# Designing a minibinder against a Mycobacteriales methyltransferase domain

The target is a methyltransferase domain-containing protein from Mycobacteriales. Its site combines an exposed strand with neighbouring helices and loops.

Target sequence: MLSERDHWLSITDDPQWRRNHIADPNISLNETLAAITKPFPQSPKRILEIGCGYGRLTREIGRRYIEAEVFGQDISPLVLRAACDYDPGTTFCDGPLIALPPMDAVYSVAVFQHLPDLDKRRYIVEAAGVMNLGGALRIQFIEGDRNNFNDHWVDAEQMVSWCDEAGFTNIELDRGLAHRQWTWITAVK

Starting 92-residue minibinder: MPAAVRAQMDAFLAVLRDEVEEARAGLDPDHPVEIPDQRYNEEANVFQVHVRVGGHSLFLPAPIDPGAPDPRAAIETGRRRAEKIRAAARRA

Every structure and effect here comes from a prediction model, with nothing measured in a laboratory. Each candidate makes swaps in the working design, the best binder so far, and is compared with it.

## Where strand 3 and helix 2 meet the target

Q: What happens on changing binder leucine 58 to glutamine and leucine 60 to tyrosine?

A: Computed binding goes down, so the starting design stays. Gln58, like the leucine, only grazes target Phe92 and Cys93. Tyr60 now packs against target Thr91, while binder Lys84 loses that residue and target Phe71. The larger ring may crowd the lysine out.

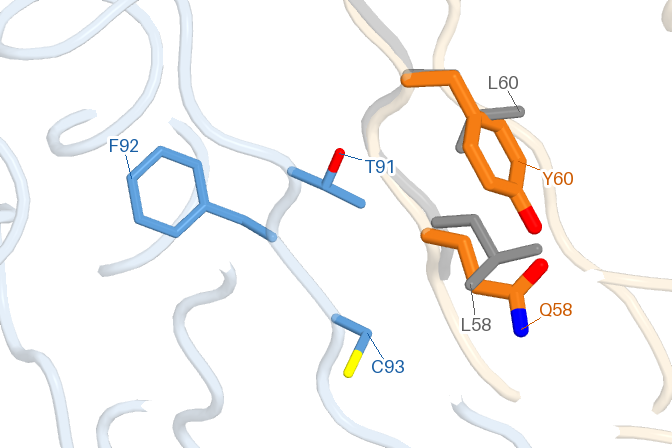
Leucine 58 to glutamine and leucine 60 to tyrosine by target Thr91, Phe92 and Cys93, with old side chains gray, new ones orange and target residues blue. Here and below, any dashes link polar atoms that lie close in one sampled model; the description keeps to bonds found in a majority of the models.

Q: What about histidine 56 to tyrosine with alanine 88 to tyrosine?

A: The predicted effect is positive, and both swaps enter the working design. On strand 3, Tyr56 trades a hydrogen bond to target Asp94 for packing, still covering target Gly95 and Pro96. On helix 2, alanine hardly reached target Ala99, whereas Tyr88 lies against target Cys93, Gly95 and Ala99 and hydrogen-bonds to the backbone of target Pro96. The added coverage may help, though the swaps' shares are unknown.

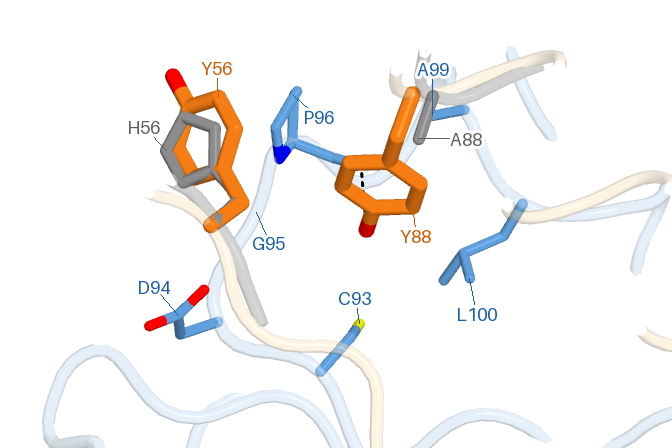
Histidine 56 and alanine 88 to tyrosine, around target Asp94, Pro96 and Ala99.

Q: How does serine 57 to histidine fare with arginine 91 to glutamate?

A: The pair is predicted to strengthen binding and is carried forward. His57 preserves serine's backbone hydrogen bonds with target Asp94 and adds packing against target Pro77 and Asp94. Binder position 91 shifts from target Ile98 to Ala99, and binder Tyr88 reaches target Leu100. Either swap could be responsible.

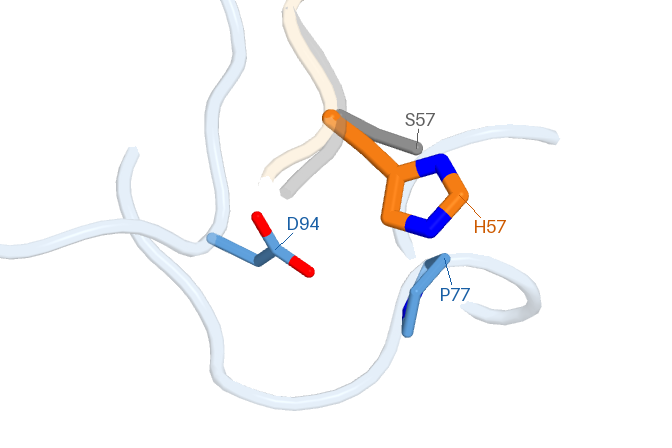
Serine 57 to histidine beside target Pro77 and Asp94.

## The face of the binder's sheet

Q: What follows from leucine 58 to tyrosine and phenylalanine 59 to valine?

A: Computed binding goes down sharply, and both are dropped. Phe59 nestles among target Leu80, Arg81, Cys84 and Phe92. Valine keeps the backbone pairing with target Phe92 but packs only against Cys84, probably leaving a hollow. Tyr58 gains target Cys93, yet binder His57 loses its packing and binder His50 its hydrogen bond to target Arg81.

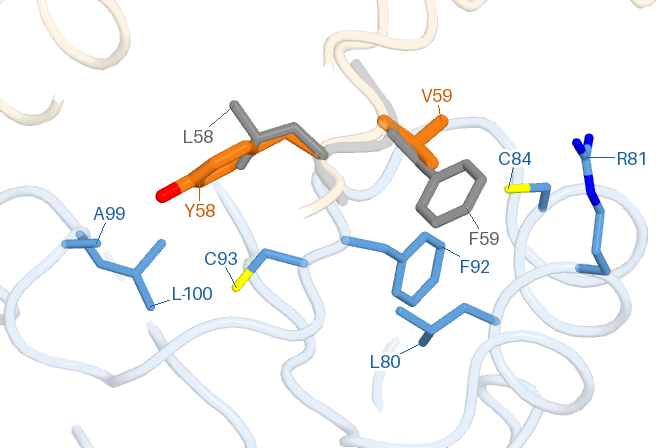
Phenylalanine 59 to valine and leucine 58 to tyrosine, near target Leu80, Cys84, Phe92 and Cys93.

Q: And asparagine 41 to aspartate with phenylalanine 59 to tyrosine?

A: This is predicted to be harmful, so neither stays. Asp41 rests on target Pro88 as asparagine did, although binder Ala44 loses touch there. Tyr59 retains most of phenylalanine's contacts, but both it and binder His50 let go of target Arg81. The hydroxyl may suit this largely nonpolar patch poorly, or the new charge may be the cost.

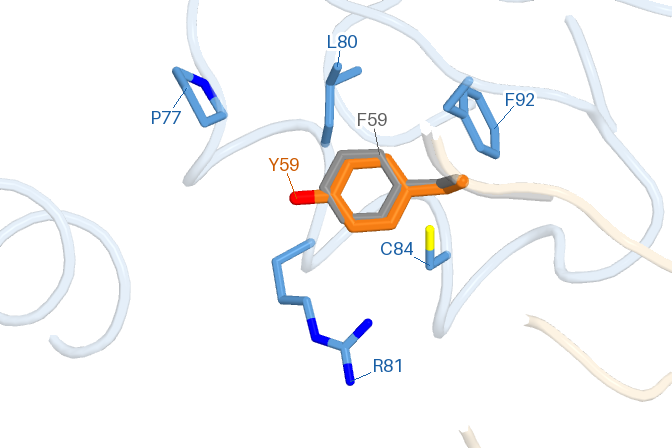
Phenylalanine 59 to tyrosine among target Leu80, Arg81, Cys84 and Phe92.

## Helix 2 near the target's Glu69

Q: What comes of glycine 55 to glutamate, lysine 84 to leucine and alanine 92 to valine?

A: Together they are predicted to be advantageous, and all join the working design. Lys84 had a salt bridge to target Glu69 and packed against target Phe71, Thr91 and Pro101. Leu84 settles on the nonpolar target Leu100 and Pro101, while binder Arg80 picks up a bridge to target Glu69. That division of labour is a plausible cause, since position 55 still only skims target Asp94 and position 92 makes no lasting contact.

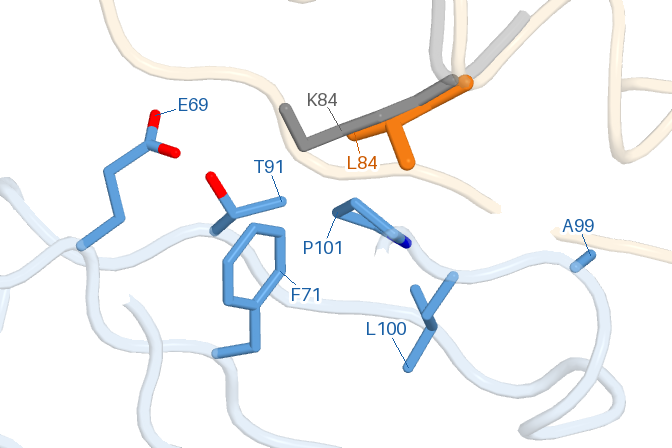
Lysine 84 to leucine near target Glu69, Leu100 and Pro101.

Q: How do tyrosine 56 to phenylalanine, leucine 84 to glutamate and alanine 87 to leucine perform?

A: They are predicted to weaken binding and are set aside. Glu84 gives up target Leu100 and brings a negative charge close to target Glu69, probably causing repulsion. Binder position 87 moves from target Ala99 to Pro101. Phe56 and binder Tyr88 both lose target Pro96, so the blame may be shared.

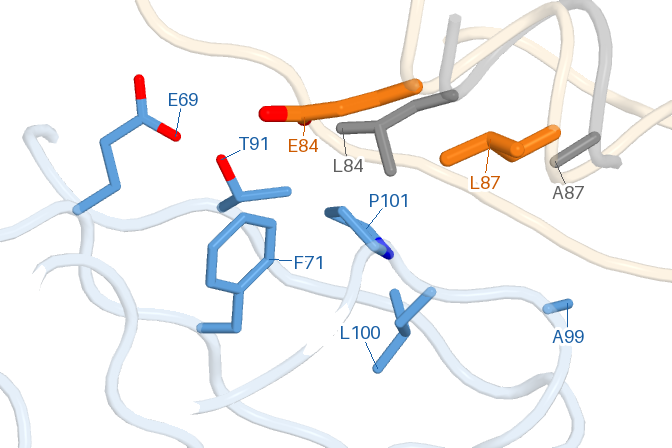
Leucine 84 to glutamate and alanine 87 to leucine, near target Glu69, Ala99 and Pro101.

## Around the target's Pro96

Q: What is the effect of histidine 57 to serine with tyrosine 88 to leucine?

A: The swaps are predicted to be tolerated, but with no gain the working design stands. Ser57 loses the ring's packing and keeps the backbone bonds to target Asp94. Leu88 holds only target Pro96 and Ala99, without tyrosine's hydrogen bond. Neither ring appears essential here.

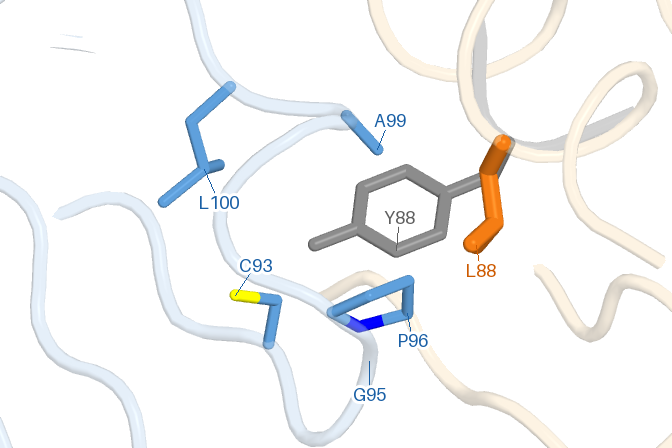
Tyrosine 88 to leucine beside target Pro96 and Ala99.

Q: What about arginine 39 to lysine and tyrosine 56 to valine?

A: Computed binding hardly moves, and neither is adopted. On strand 1, lysine preserves the salt bridge to target Asp85, suggesting that either positive side chain serves. Val56 keeps target Gly95 and loses Pro96 at no evident cost.

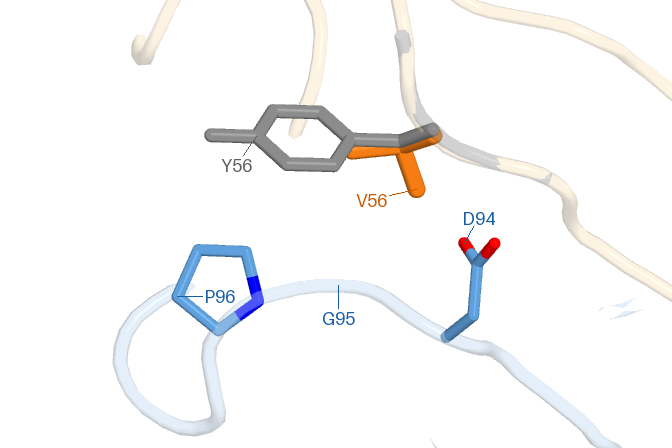
Tyrosine 56 to valine by target Asp94, Gly95 and Pro96.

Q: How does the binder respond to glutamine 48 to isoleucine, alanine 87 to methionine and tyrosine 88 to serine?

A: The predicted effect is neutral, leaving the working design unchanged. On strand 2, Ile48 replaces hydrogen bonds to the backbone of target Cys84 and Pro88 with nonpolar contact. Met87 stays on target Ala99, which Ser88 scarcely reaches. Binder Arg39 gains a hydrogen bond to the backbone of target Arg81, perhaps offsetting some losses.

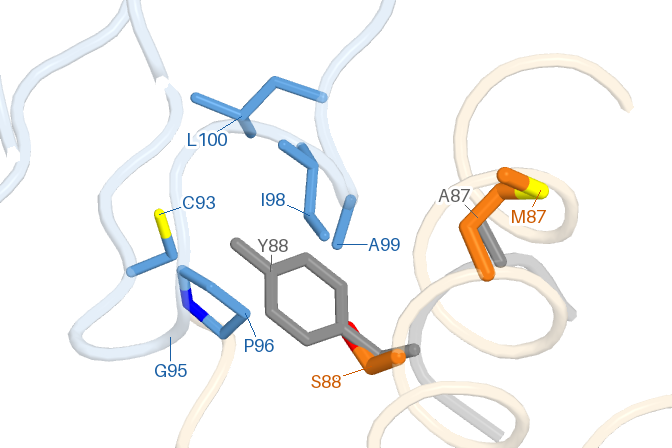
Tyrosine 88 to serine and alanine 87 to methionine, near target Pro96 and Ala99.

Q: What if tyrosine 56 goes to valine and tyrosine 88 to histidine?

A: This is predicted to be harmless, though not worth keeping. Val56 touches only target Gly95, and His88 only target Ala99. The contacts do not explain why two tyrosines that arrived with a gain can now leave without a loss.

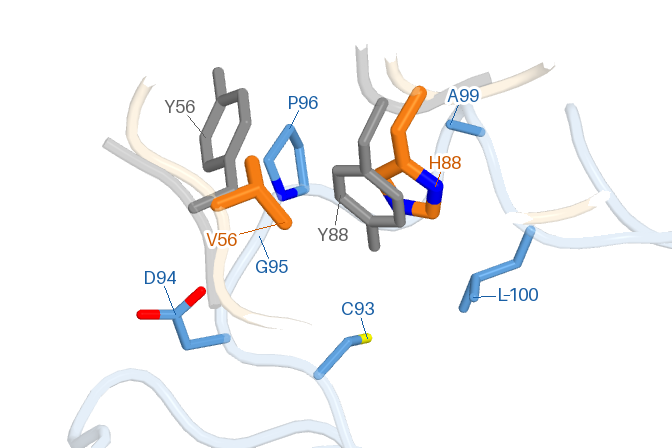
Tyrosine 88 to histidine and tyrosine 56 to valine, around target Gly95, Pro96 and Ala99.

## Around the target's Pro88 and Thr90

Q: What results from proline 61 to leucine with tyrosine 88 to arginine?

A: The pair is predicted to be damaging and is discarded. Pro61, on strand 3, fits against target Gly89, Thr90 and Thr91. Leucine loses the last of these, and binder Gln48 loses its hydrogen bond to target Pro88. Arg88 trades most of tyrosine's packing for hydrogen bonds to the backbone of target Asp94, Pro96 and Ile98. Given the tolerance at binder position 88, losing the proline is the likelier cause.

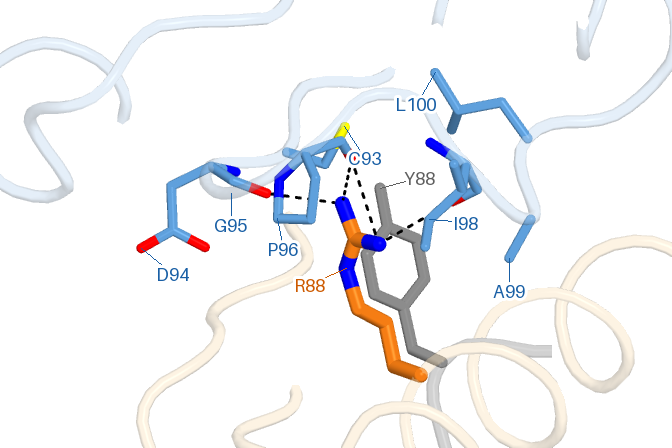
Tyrosine 88 to arginine near target Asp94, Pro96 and Ile98.

Q: And valine 46 to isoleucine with proline 61 to lysine?

A: The predicted effect is negative, so the working design holds. Ile46 adds target Gly89 to its contact with target Pro88. Lys61 hydrogen-bonds to the backbone of target Pro88 and Thr90 but packs only on Thr90, and binder Gln48 loses its hold on the target. Proline's compact, rigid ring may help seat this edge.

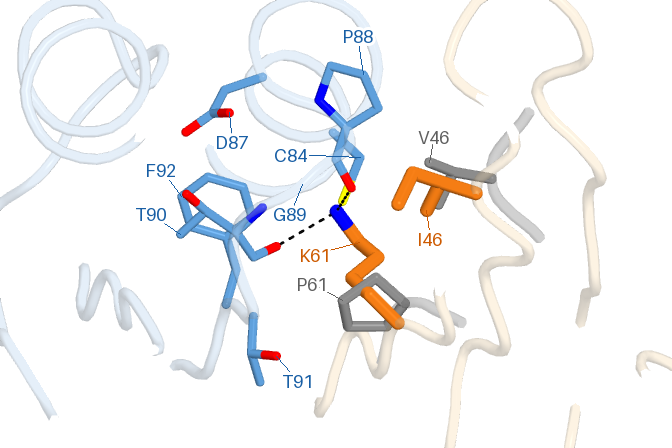
Proline 61 to lysine and valine 46 to isoleucine, by target Pro88, Gly89 and Thr90.

## Helix 2 and the neighbouring sheet

Q: What do glutamate 55 to serine and arginine 80 to lysine do?

A: Computed binding stays about level, and neither is retained. Loop position 55 remains marginal to target Asp94. Lys80 maintains the salt bridge with target Glu69, so the charge seems to matter more than the shape.

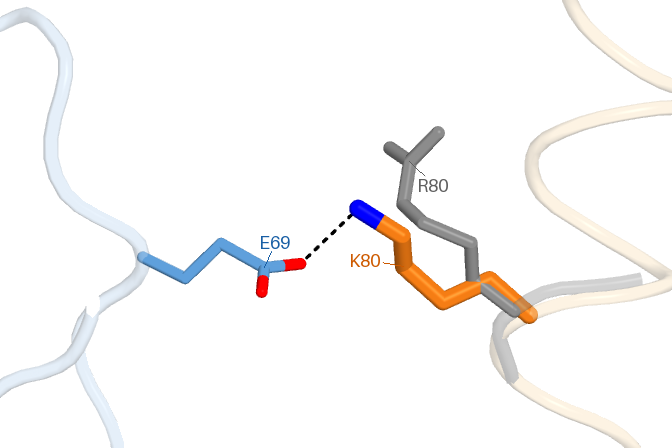
Arginine 80 to lysine opposite target Glu69.

Q: How about phenylalanine 59 to valine, alanine 87 to valine and tyrosine 88 to phenylalanine?

A: Computed binding goes down, and the candidate is dropped. Val59 loses target Leu80 and Arg81. Val87 keeps target Ala99, while Phe88 loses target Gly95 and Pro96, including the hydrogen bond. Binder positions 87 and 88 have accepted other swaps, which points to the missing ring at 59.

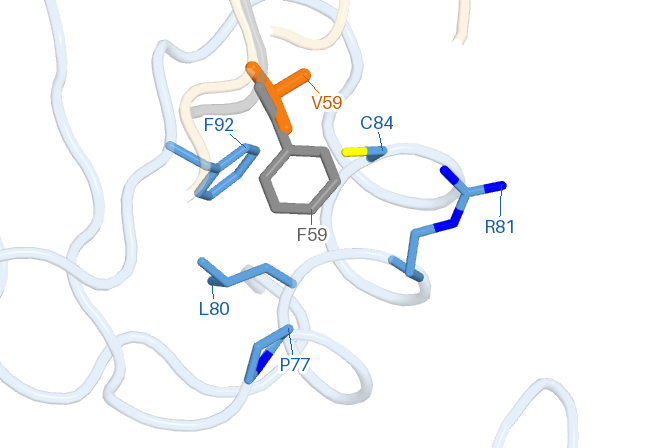
Phenylalanine 59 to valine among target Leu80, Arg81, Cys84 and Phe92.

Q: What happens with glutamine 48 to methionine and glutamate 91 to phenylalanine?

A: No clear change in binding is predicted, so neither is taken up. Met48 packs on target Cys84 but forfeits glutamine's hydrogen bonds and its contact with target Pro88. Phe91 adds target Ala99 to Pro96 and Ile98, while binder Tyr88 loses target Leu100. Gains and losses may cancel.

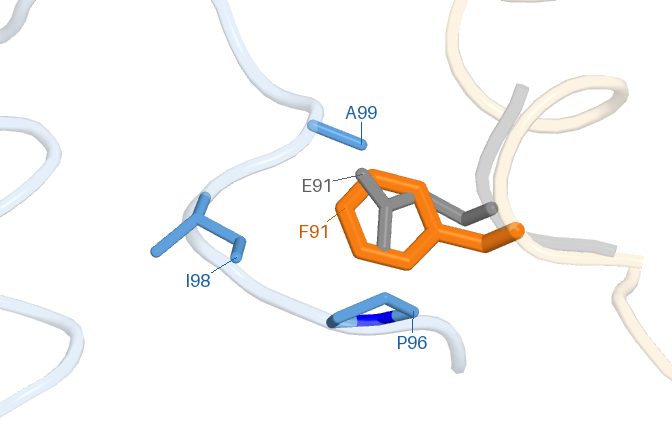
Glutamate 91 to phenylalanine by target Pro96, Ile98 and Ala99.

## The whole interface

The best design carries Glu55, Tyr56, His57, Leu84, Tyr88, Glu91 and Val92. Its modelled interface is confident, and its predicted binding is far better than the starting design's.

Final sequence: MPAAVRAQMDAFLAVLRDEVEEARAGLDPDHPVEIPDQRYNEEANVFQVHVRVGEYHLFLPAPIDPGAPDPRAAIETGRRRAELIRAYAREV

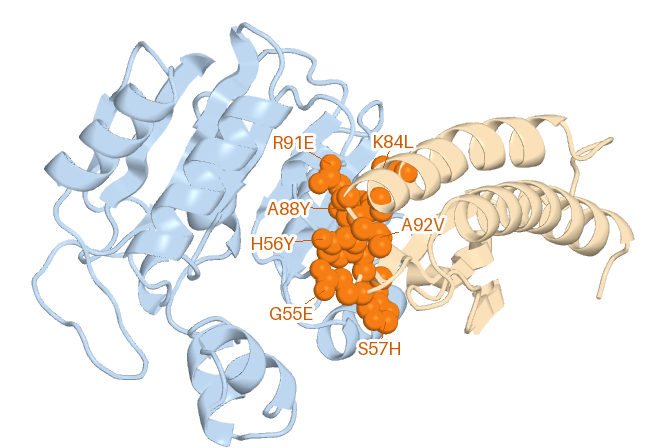
The final complex, with the target pale blue, the binder pale orange and side chains that differ from the start as orange spheres.

The predictions favor a binder strand paired with the backbone of target Phe92 and Asp94, with phenylalanine at binder position 59 filling the patch between target Leu80, Arg81, Cys84 and Phe92. They also favor proline at binder position 61 against target Gly89 to Thr91, nonpolar leucine at 84 against target Leu100 and Pro101, and positive side chains facing target Glu69 (binder 80 and 81) and Asp85 (binder 39). Binder positions 48, 55, 56, 57, 87, 88 and 91 accept some variety, although the tyrosines at 56 and 88 arrived with a predicted gain.

The predictions argue against shrinking Phe59 or adding a hydroxyl to it, replacing Pro61, putting an acid beside target Glu69, and disturbing binder Leu58 or Leu60. These preferences are inferences, since every candidate combines several swaps.